The target was the HTH-type transcriptional regulator MhqR: MAENLSLKAFVVLMKSSKTIQERVKQDIQSYGMKTSEFAILETLFHKGRQTVRQISEAVLINTGSITYVIDKLETKGLLEREHCKEDRRVVYIQITNKGTELMQEIFPKHQQVIEDLFEGVSKEDMRVVIETLKKVGLKA

The starting antibody Fv, numbered sequentially along each chain, was: VH: QVQLQESGPGLVKPSQTLSLTCSFSGFSLDDDYMGVGWIRQPSGKGLEWLAYISYDDEKHYNPSLKSRLTISKDTSKNQVSLKITSVTAADTAVYFCARVDYGIMDYWGQGTLVTVSS VL: DIQMTQSTSSLSASVGDRVTITCRASQRIHSPFAWYQQKPGKAVKLLIYYTSNLYSGVPSRFSGSGSGTDYTLTISSLQQEDFATYFCQQGNYNGSTFGQGTKLEIK

A model of the two together, with the target as the first chain:
Amino acid sequence: MAENLSLKAFVVLMKSSKTIQERVKQDIQSYGMKTSEFAILETLFHKGRQTVRQISEAVLINTGSITYVIDKLETKGLLEREHCKEDRRVVYIQITNKGTELMQEIFPKHQQVIEDLFEGVSKEDMRVVIETLKKVGLKA
Amino acid sequence: QVQLQESGPGLVKPSQTLSLTCSFSGFSLDDDYMGVGWIRQPSGKGLEWLAYISYDDEKHYNPSLKSRLTISKDTSKNQVSLKITSVTAADTAVYFCARVDYGIMDYWGQGTLVTVSS
Amino acid sequence: DIQMTQSTSSLSASVGDRVTITCRASQRIHSPFAWYQQKPGKAVKLLIYYTSNLYSGVPSRFSGSGSGTDYTLTISSLQQEDFATYFCQQGNYNGSTFGQGTKLEIK
Repeated sequence: MAENLSLKAFVVLMKSSKTIQERVKQDIQSYGMKTSEFAILETLFHKGRQTVRQISEAVLINTGSITYVIDKLETKGLLEREHCKEDRRVVYIQITNKGTELMQEIFPKHQQVIEDLFEGVSKEDMRVVIETLKKVGLKA
Repeated sequence: QVQLQESGPGLVKPSQTLSLTCSFSGFSLDDDYMGVGWIRQPSGKGLEWLAYISYDDEKHYNPSLKSRLTISKDTSKNQVSLKITSVTAADTAVYFCARVDYGIMDYWGQGTLVTVSS
Repeated sequence: DIQMTQSTSSLSASVGDRVTITCRASQRIHSPFAWYQQKPGKAVKLLIYYTSNLYSGVPSRFSGSGSGTDYTLTISSLQQEDFATYFCQQGNYNGSTFGQGTKLEIK
């Protein structure tokens, strides 16, 4: 059978993703955080207050699991709940000042780790990778 | 080299709708996962944030102006538009658009003056 | 809403001076904090993001600090090109508020 570039591209993508995710996990753990905690704080830090459903969509964690992580972060004083004035059934999650100060410190360090992963890759190649994966991902 | 350029009518009569366009180059909303925001500055006054739109079509408006504002994008043209309905003299200002990346407005246009006058 | 106040609207200084511009939030902020520079007829420029991080291409004489409600921008040795208006800002994708601005003028 002739070489199947689609299968080879899939295998390389999955293996590289696994390696990158382990490095990212190690970085986040160096700040004393779990990946799920970081993902929630990052979402609130950049997007502002969110409902539990909005956070769940952003971090790919189902609503049940995300509530547990939100409770842990609230106990740590890194986020807080706020009821919607117009509809008391709606609860917003908001990052606290303590959480904001933490994220302002650690997010640039994390961003540098991500940039270091792509050291030696040209901007042109990075744009080609983004465009190609976007085409594949949007079709799936 | 990221560039943004505002365009607008210059003069608008009271009660009419003000339409503004931000044309940009050096980045793409969808391809670069960016946002664009609108900020205004009345003469001799500070900056007032108006609206943001992100690559995934999330829209956010200044609560005090929300009922009068509509933001939209045309990704194929690298443009973002803002409409402000029922304008008054209080809407006279220089209007800026800016690129938003990770919550940071890192590149701004030079601004376009809009005067509301009969 | 969180209001940002720059109590000094105008500040006079000479080239070579150390200058500090202050910004106070009405309550502890929950959003990224930044400093911007505005010159007449020019696009606004980002100087400092996330309270203390220098934006790419901004001279190292600029620095930022602060926490809670009190924030400062410092220019360690003022240059001719630094005479401008400076705005503080807190915000994220959900909204932003700016200080009124501090105009830095030649003494």

Every structure and every effect on binding described here was predicted by computation, and none was measured.

Step 1 combined light-chain R28H and S31Y, and predicted binding was much weaker than for the starting design, which remained the incumbent. R28 had lain against target N97 and hydrogen-bonded to it, while S31 had only grazed target T100 and Q104. The variant could not be placed on the target with confidence. A shorter histidine may have fallen short of N97, or a bulky tyrosine may have lacked room, but the two effects were not separated.

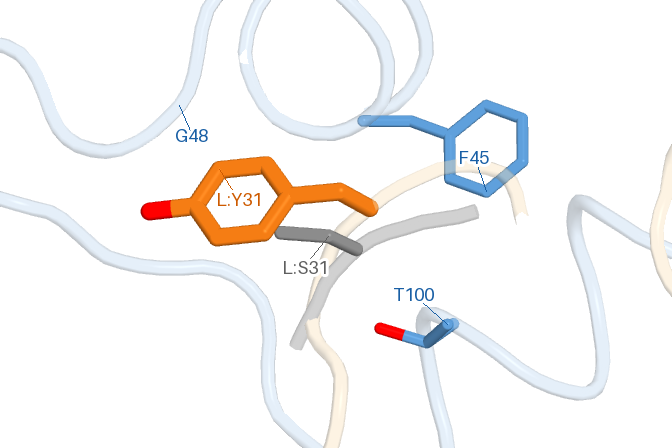
Light-chain S31Y near target F45, G48 and T100, with the old side chain in gray, the new one in orange and target residues in blue. Throughout, dashed lines are the polar contacts of just the one model drawn; some don't hold up in repeat predictions, and the text doesn't count them.

In step 2, heavy-chain D32N with light-chain T51D was predicted to be very damaging. D32 had formed a salt bridge with target R127, and T51 a hydrogen bond with target Q104. The substitutions removed a negative charge at one site and added one at the other. With no reliable model of the new complex, neither could be singled out.

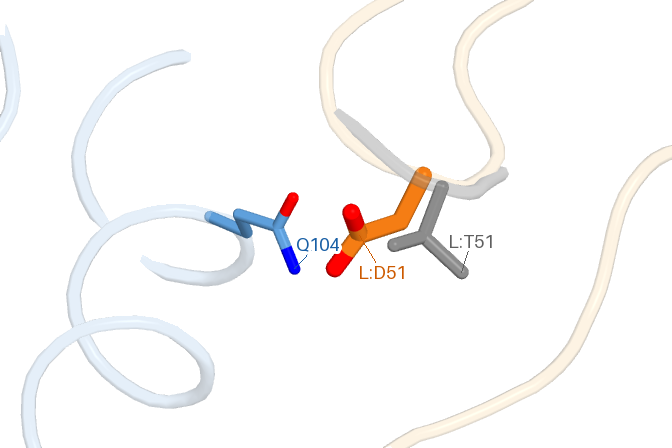
Light-chain T51D beside target Q104, with the variant laid onto the earlier design's pose.

Step 3 made light-chain N94H alone and was predicted to weaken binding greatly. The asparagine, in CDR-L3, had only brushed the target's K47, G48 and R49, and the variant's placement was uncertain. Such light contacts did not explain the loss, though a rigid imidazole ring may have fitted this turn of the target poorly.

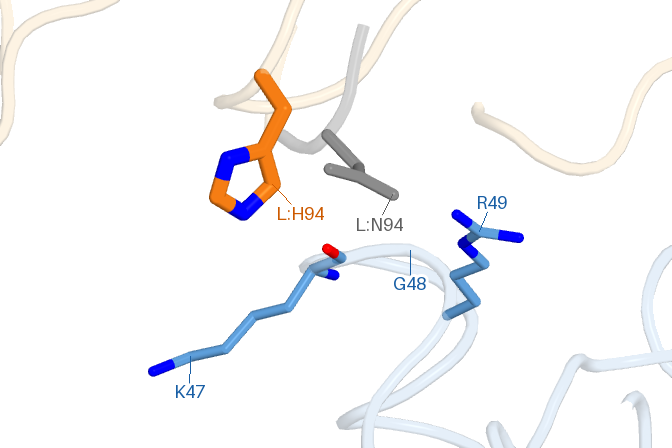
Light-chain N94H beside target K47, G48 and R49.

Step 4 paired light-chain F33L with Y93F, giving a variant predicted to bind far more weakly. The backbone of F33 had hydrogen-bonded to target Q104. Y93 had made a backbone-to-backbone hydrogen bond with target H46 and rested against H46 and K47. No dependable pose emerged. Neither hydrogen bond used the binder's side chain, but side chains help position a loop, so either substitution could have acted indirectly.

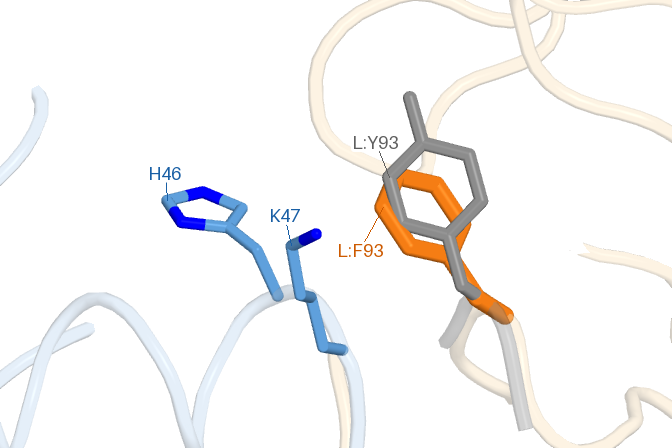
Light-chain Y93F with target H46 and K47.

For step 5, heavy-chain D56N plus light-chain T51V, predicted binding was much weaker. D56 had made only marginal contact with target K47, although opposite charges can attract at some distance. Valine lacks the hydroxyl with which T51 could hydrogen-bond to target Q104. The new complex was too uncertain to show which change mattered.

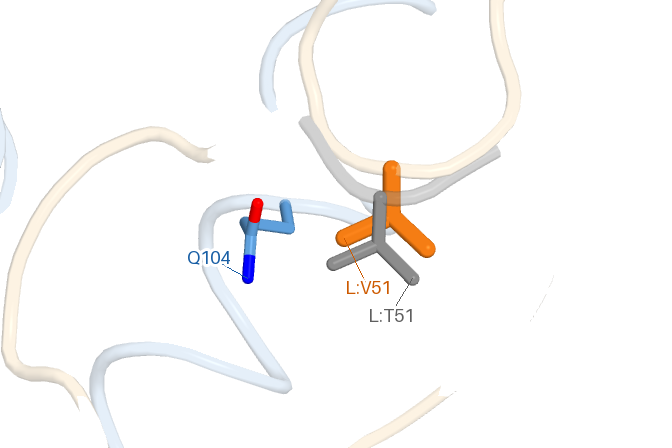
Light-chain T51V next to target Q104.

Light-chain H30A, in step 6, was predicted to be severely damaging. This CDR-L1 histidine had lain against target Q94 and T96. The variant had no trustworthy pose, but cutting the ring back to a methyl group plausibly removed useful packing surface.

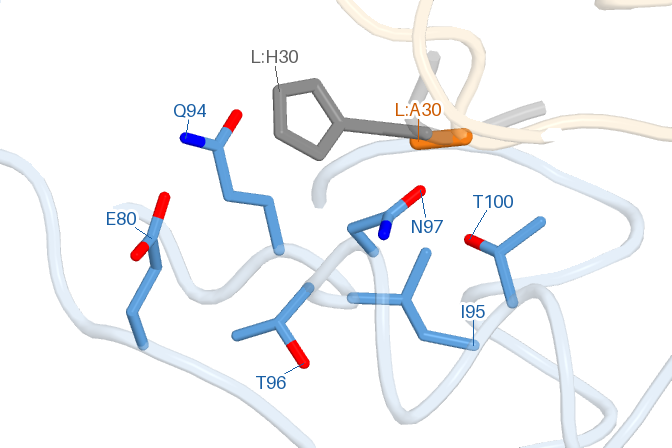
Light-chain H30A with target E80, Q94, I95, T96, N97 and T100.

Step 7 introduced heavy-chain Y102E, which was predicted to weaken binding sharply. The CDR-H3 tyrosine had nestled against target H46 and F107. Where the glutamate would sit remained unresolved. A charged carboxylate is costly to withdraw from water and was probably a poor replacement for a ring beside two aromatic residues.

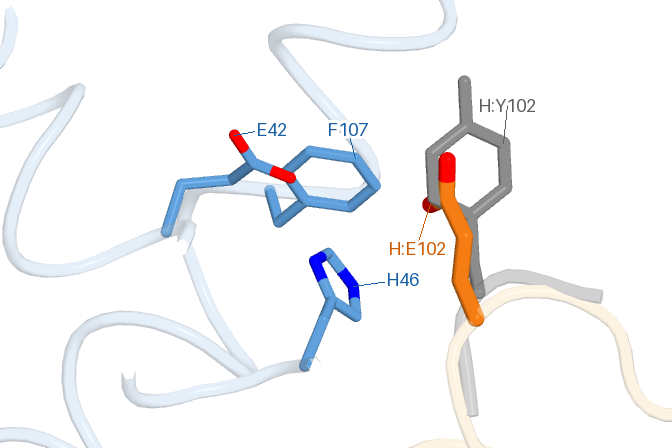
Heavy-chain Y102E near target E42, H46 and F107, with the variant laid onto the earlier design's pose.

With light-chain Y93I in step 8, the antibody was predicted to bind much more weakly. The tyrosine had supplied both packing against target H46 and K47 and a backbone bond to H46, and the variant gave no credible arrangement for comparison. Isoleucine is hydrophobic, but it branches close to the backbone and has no flat face, suggesting that shape mattered here.

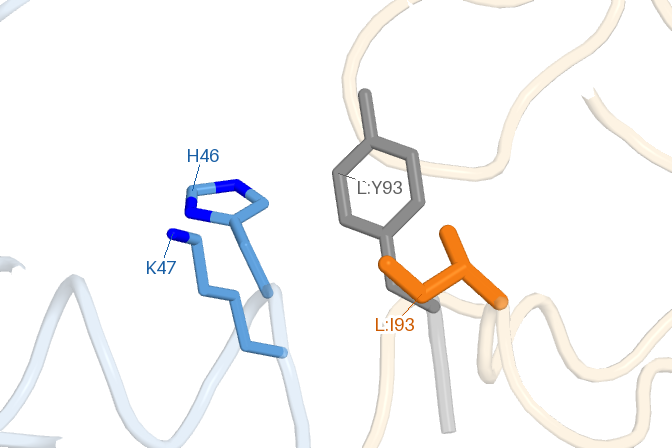
Light-chain Y93I beside target H46 and K47.

Step 9 tried light-chain H30L, and predicted binding was far weaker. Histidine's contacts with target Q94 and T96 gave way to a complex that could not be modelled reliably. Leucine kept much of the bulk that alanine had lacked, so this polar patch seemed to favor histidine's flat ring, its polarity, or both.

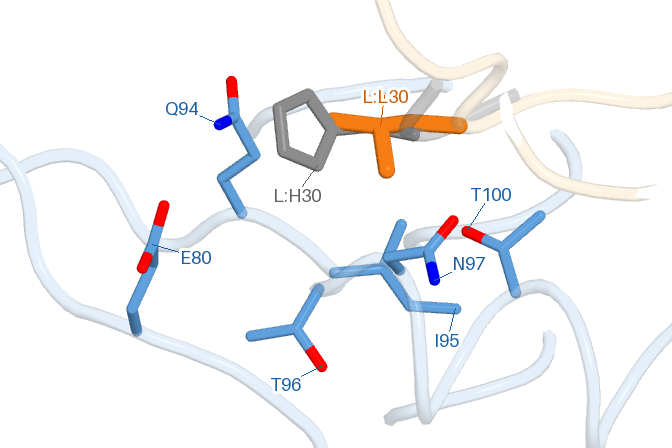
Light-chain H30L with target E80, Q94, I95, T96, N97 and T100.

Step 10, light-chain P32W, was predicted to be highly damaging. Proline had sat against target F45, and no convincing pose was found with tryptophan. The much larger side chain may have crowded the site, and removing proline's restraint on the backbone may also have loosened CDR-L1.

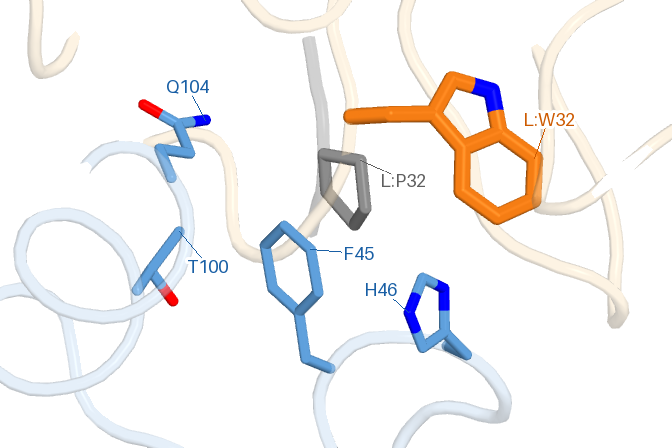
Light-chain P32W among target F45, H46, T100 and Q104.

Step 11, heavy-chain D32M, was predicted to be advantageous, and the variant became the incumbent. The salt bridge to target R127 disappeared, and methionine merely skimmed target A58. Next door, however, heavy-chain Y33 gained packing against target H46 and K47. The benefit probably came from this resettling of CDR-H1, which appeared to outweigh the lost charge pair.

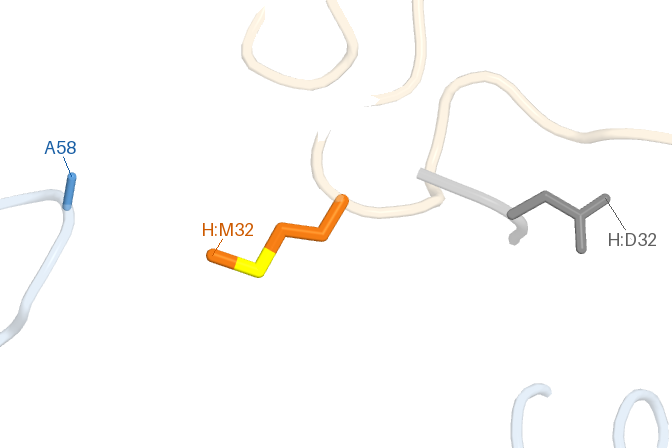
Heavy-chain D32M near target A58, with the old binder laid onto the new pose.

Step 12 added light-chain Y50N and Y93F to the new incumbent and was predicted to weaken binding greatly. Y50 had spanned target F45, Q104, F107 and P108 and hydrogen-bonded to H46, while Y93 had bonded to the H46 backbone and leaned on K47. The variant could not be positioned reliably. A small asparagine seemed unlikely to cover the surface that Y50 had, although that substitution was not tested alone.

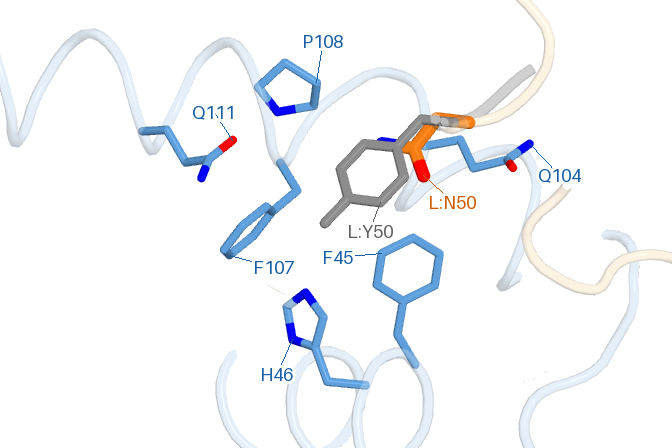
Light-chain Y50N with target F45, H46, Q104, F107, P108 and Q111, the variant laid onto the earlier design's pose.

In step 13, light-chain Y93F and N94Q together were predicted to strengthen binding, and both were carried forward. F93 preserved the backbone bond to target H46 and the packing on K47, so the hydroxyl appeared dispensable. Where N94 had hardly reached the target, Q94 hydrogen-bonded to the backbone of K47 and R49 and settled against K47 and G48. Glutamine's extra methylene plausibly supplied the reach, although the gain belonged to the pair. The result also shifted suspicion in steps 4 and 12 toward light-chain F33L and Y50N.

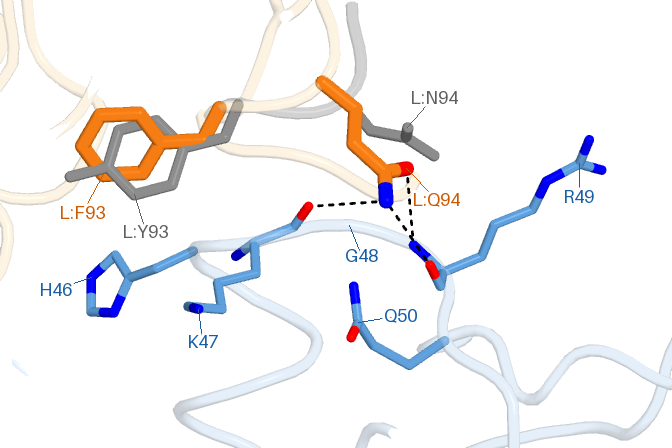
Light-chain N94Q and Y93F with target H46, K47, G48, R49 and Q50.

Heavy-chain G35L and D56N made up step 14, and the variant was predicted to bind more weakly than the incumbent. Position 35 had no lasting target contact before or after. D56 had by now formed a salt bridge with target K47, whereas neutral N56 held no steady contact. Salt bridges from heavy-chain D31 to target K134 and from heavy-chain E58 to K47 also vanished, and heavy-chain D30 came near the like-charged target E131.

Light-chain H30 traded packing on target I95 for a hydrogen bond to its backbone, and heavy-chain Y102 gained a backbone hydrogen bond to target H46. These apparently did not offset the poorer charge pairing, and neither substitution was kept.

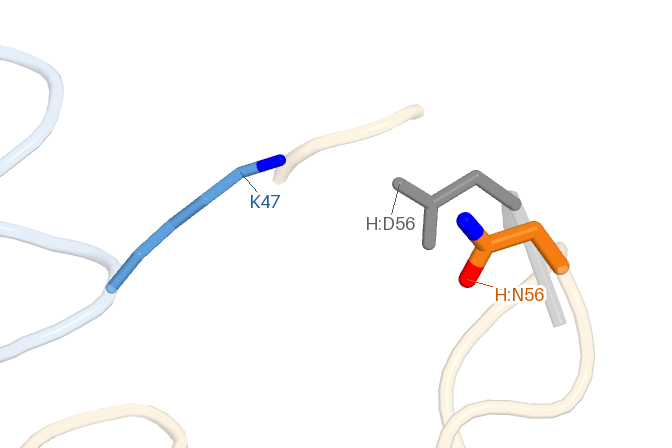
Heavy-chain D56N beside target K47.

Step 15 combined heavy-chain G103A with light-chain T51V; the variant was predicted to bind more tightly and became the incumbent. Alanine rested against target H46, which glycine had scarcely met, and light-chain N92 gained packing on target G48. Valine gave up threonine's hydrogen bond to target Q104, leaving only a glancing contact. Added packing may have outweighed that loss, but neither substitution was isolated. T51V was at least predicted to be tolerated in this setting, so step 5 had not been a verdict on valine itself.

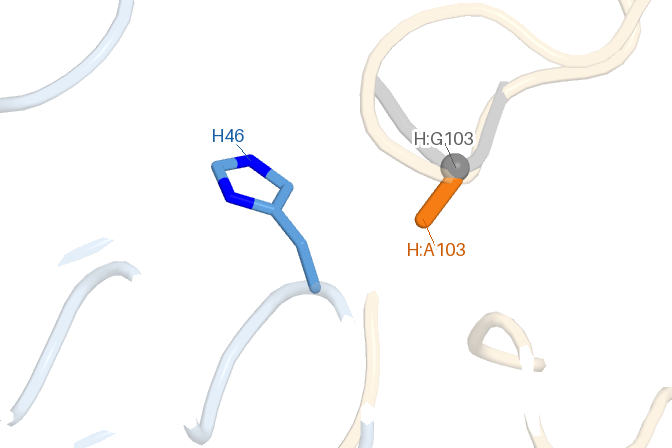
Heavy-chain G103A next to target H46.

In step 16, heavy-chain D56R with light-chain N92Q made predicted binding much weaker, and the incumbent stood. D56 had been salt-bridged to target K47, and N92 had fitted against K47 and G48. The new arrangement was unresolved. Arginine would be expected to repel the lysine, though the longer glutamine might also have disturbed the fit.

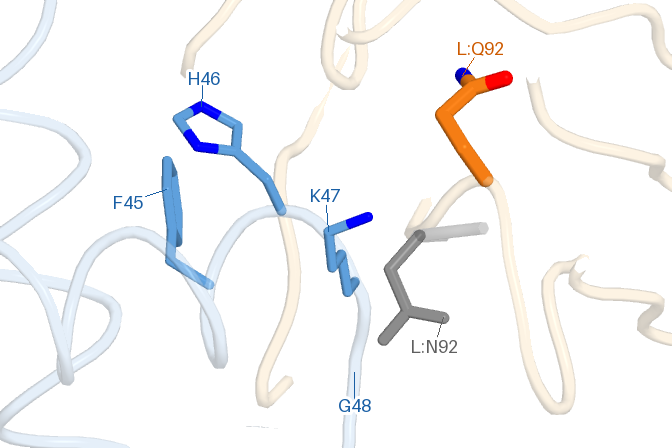
Light-chain N92Q with target F45, H46, K47 and G48.

The best design overall came from step 15 and was predicted to bind far more tightly than the start. It carried heavy-chain D32M and G103A with light-chain T51V, Y93F and N94Q: VH: QVQLQESGPGLVKPSQTLSLTCSFSGFSLDDMYMGVGWIRQPSGKGLEWLAYISYDDEKHYNPSLKSRLTISKDTSKNQVSLKITSVTAADTAVYFCARVDYAIMDYWGQGTLVTVSS VL: DIQMTQSTSSLSASVGDRVTITCRASQRIHSPFAWYQQKPGKAVKLLIYYVSNLYSGVPSRFSGSGSGTDYTLTISSLQQEDFATYFCQQGNFQGSTFGQGTKLEIK

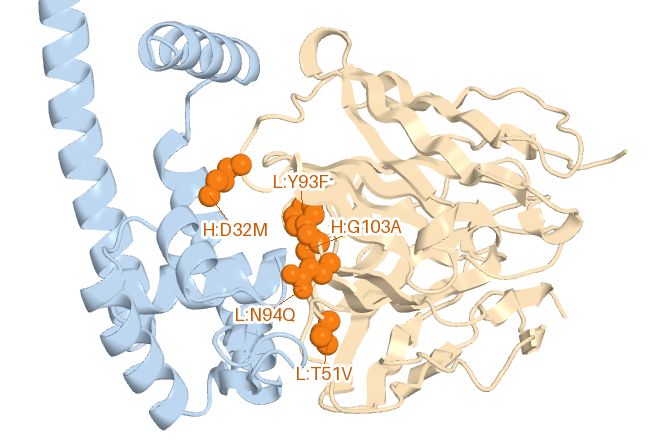
The whole final complex, with the target in pale blue, the binder in pale orange and side chains that differ from the start as orange spheres.

The predictions favored a binder that enclosed the target's stretch from F45 to R49, especially H46 and K47, and covered nearby Q104, F107 and P108. Aromatic side chains at heavy-chain 33 and 102 and light-chain 50 and 93 carried this packing, with phenylalanine sufficing at 93. Compact residues filled in around them: proline at light-chain 32 and alanine at heavy-chain 103. The favored polar arrangement had glutamine at light-chain 94 reaching the target's backbone, aspartates at heavy-chain 56 and 31 facing target K47 and K134, and light-chain R28 and H30 along target I95 to N97. The salt bridge from heavy-chain 32 and the hydrogen bond from light-chain 51 could be given up.

The clearest things to avoid, each tested alone, were glutamate at heavy-chain 102 and, in the light chain, alanine or leucine at 30, tryptophan at 32, isoleucine at 93 and histidine at 94. Paired substitutions also argued, less firmly, against shrinking light-chain Y50 or F33 and against removing or reversing the negative charge at heavy-chain 56.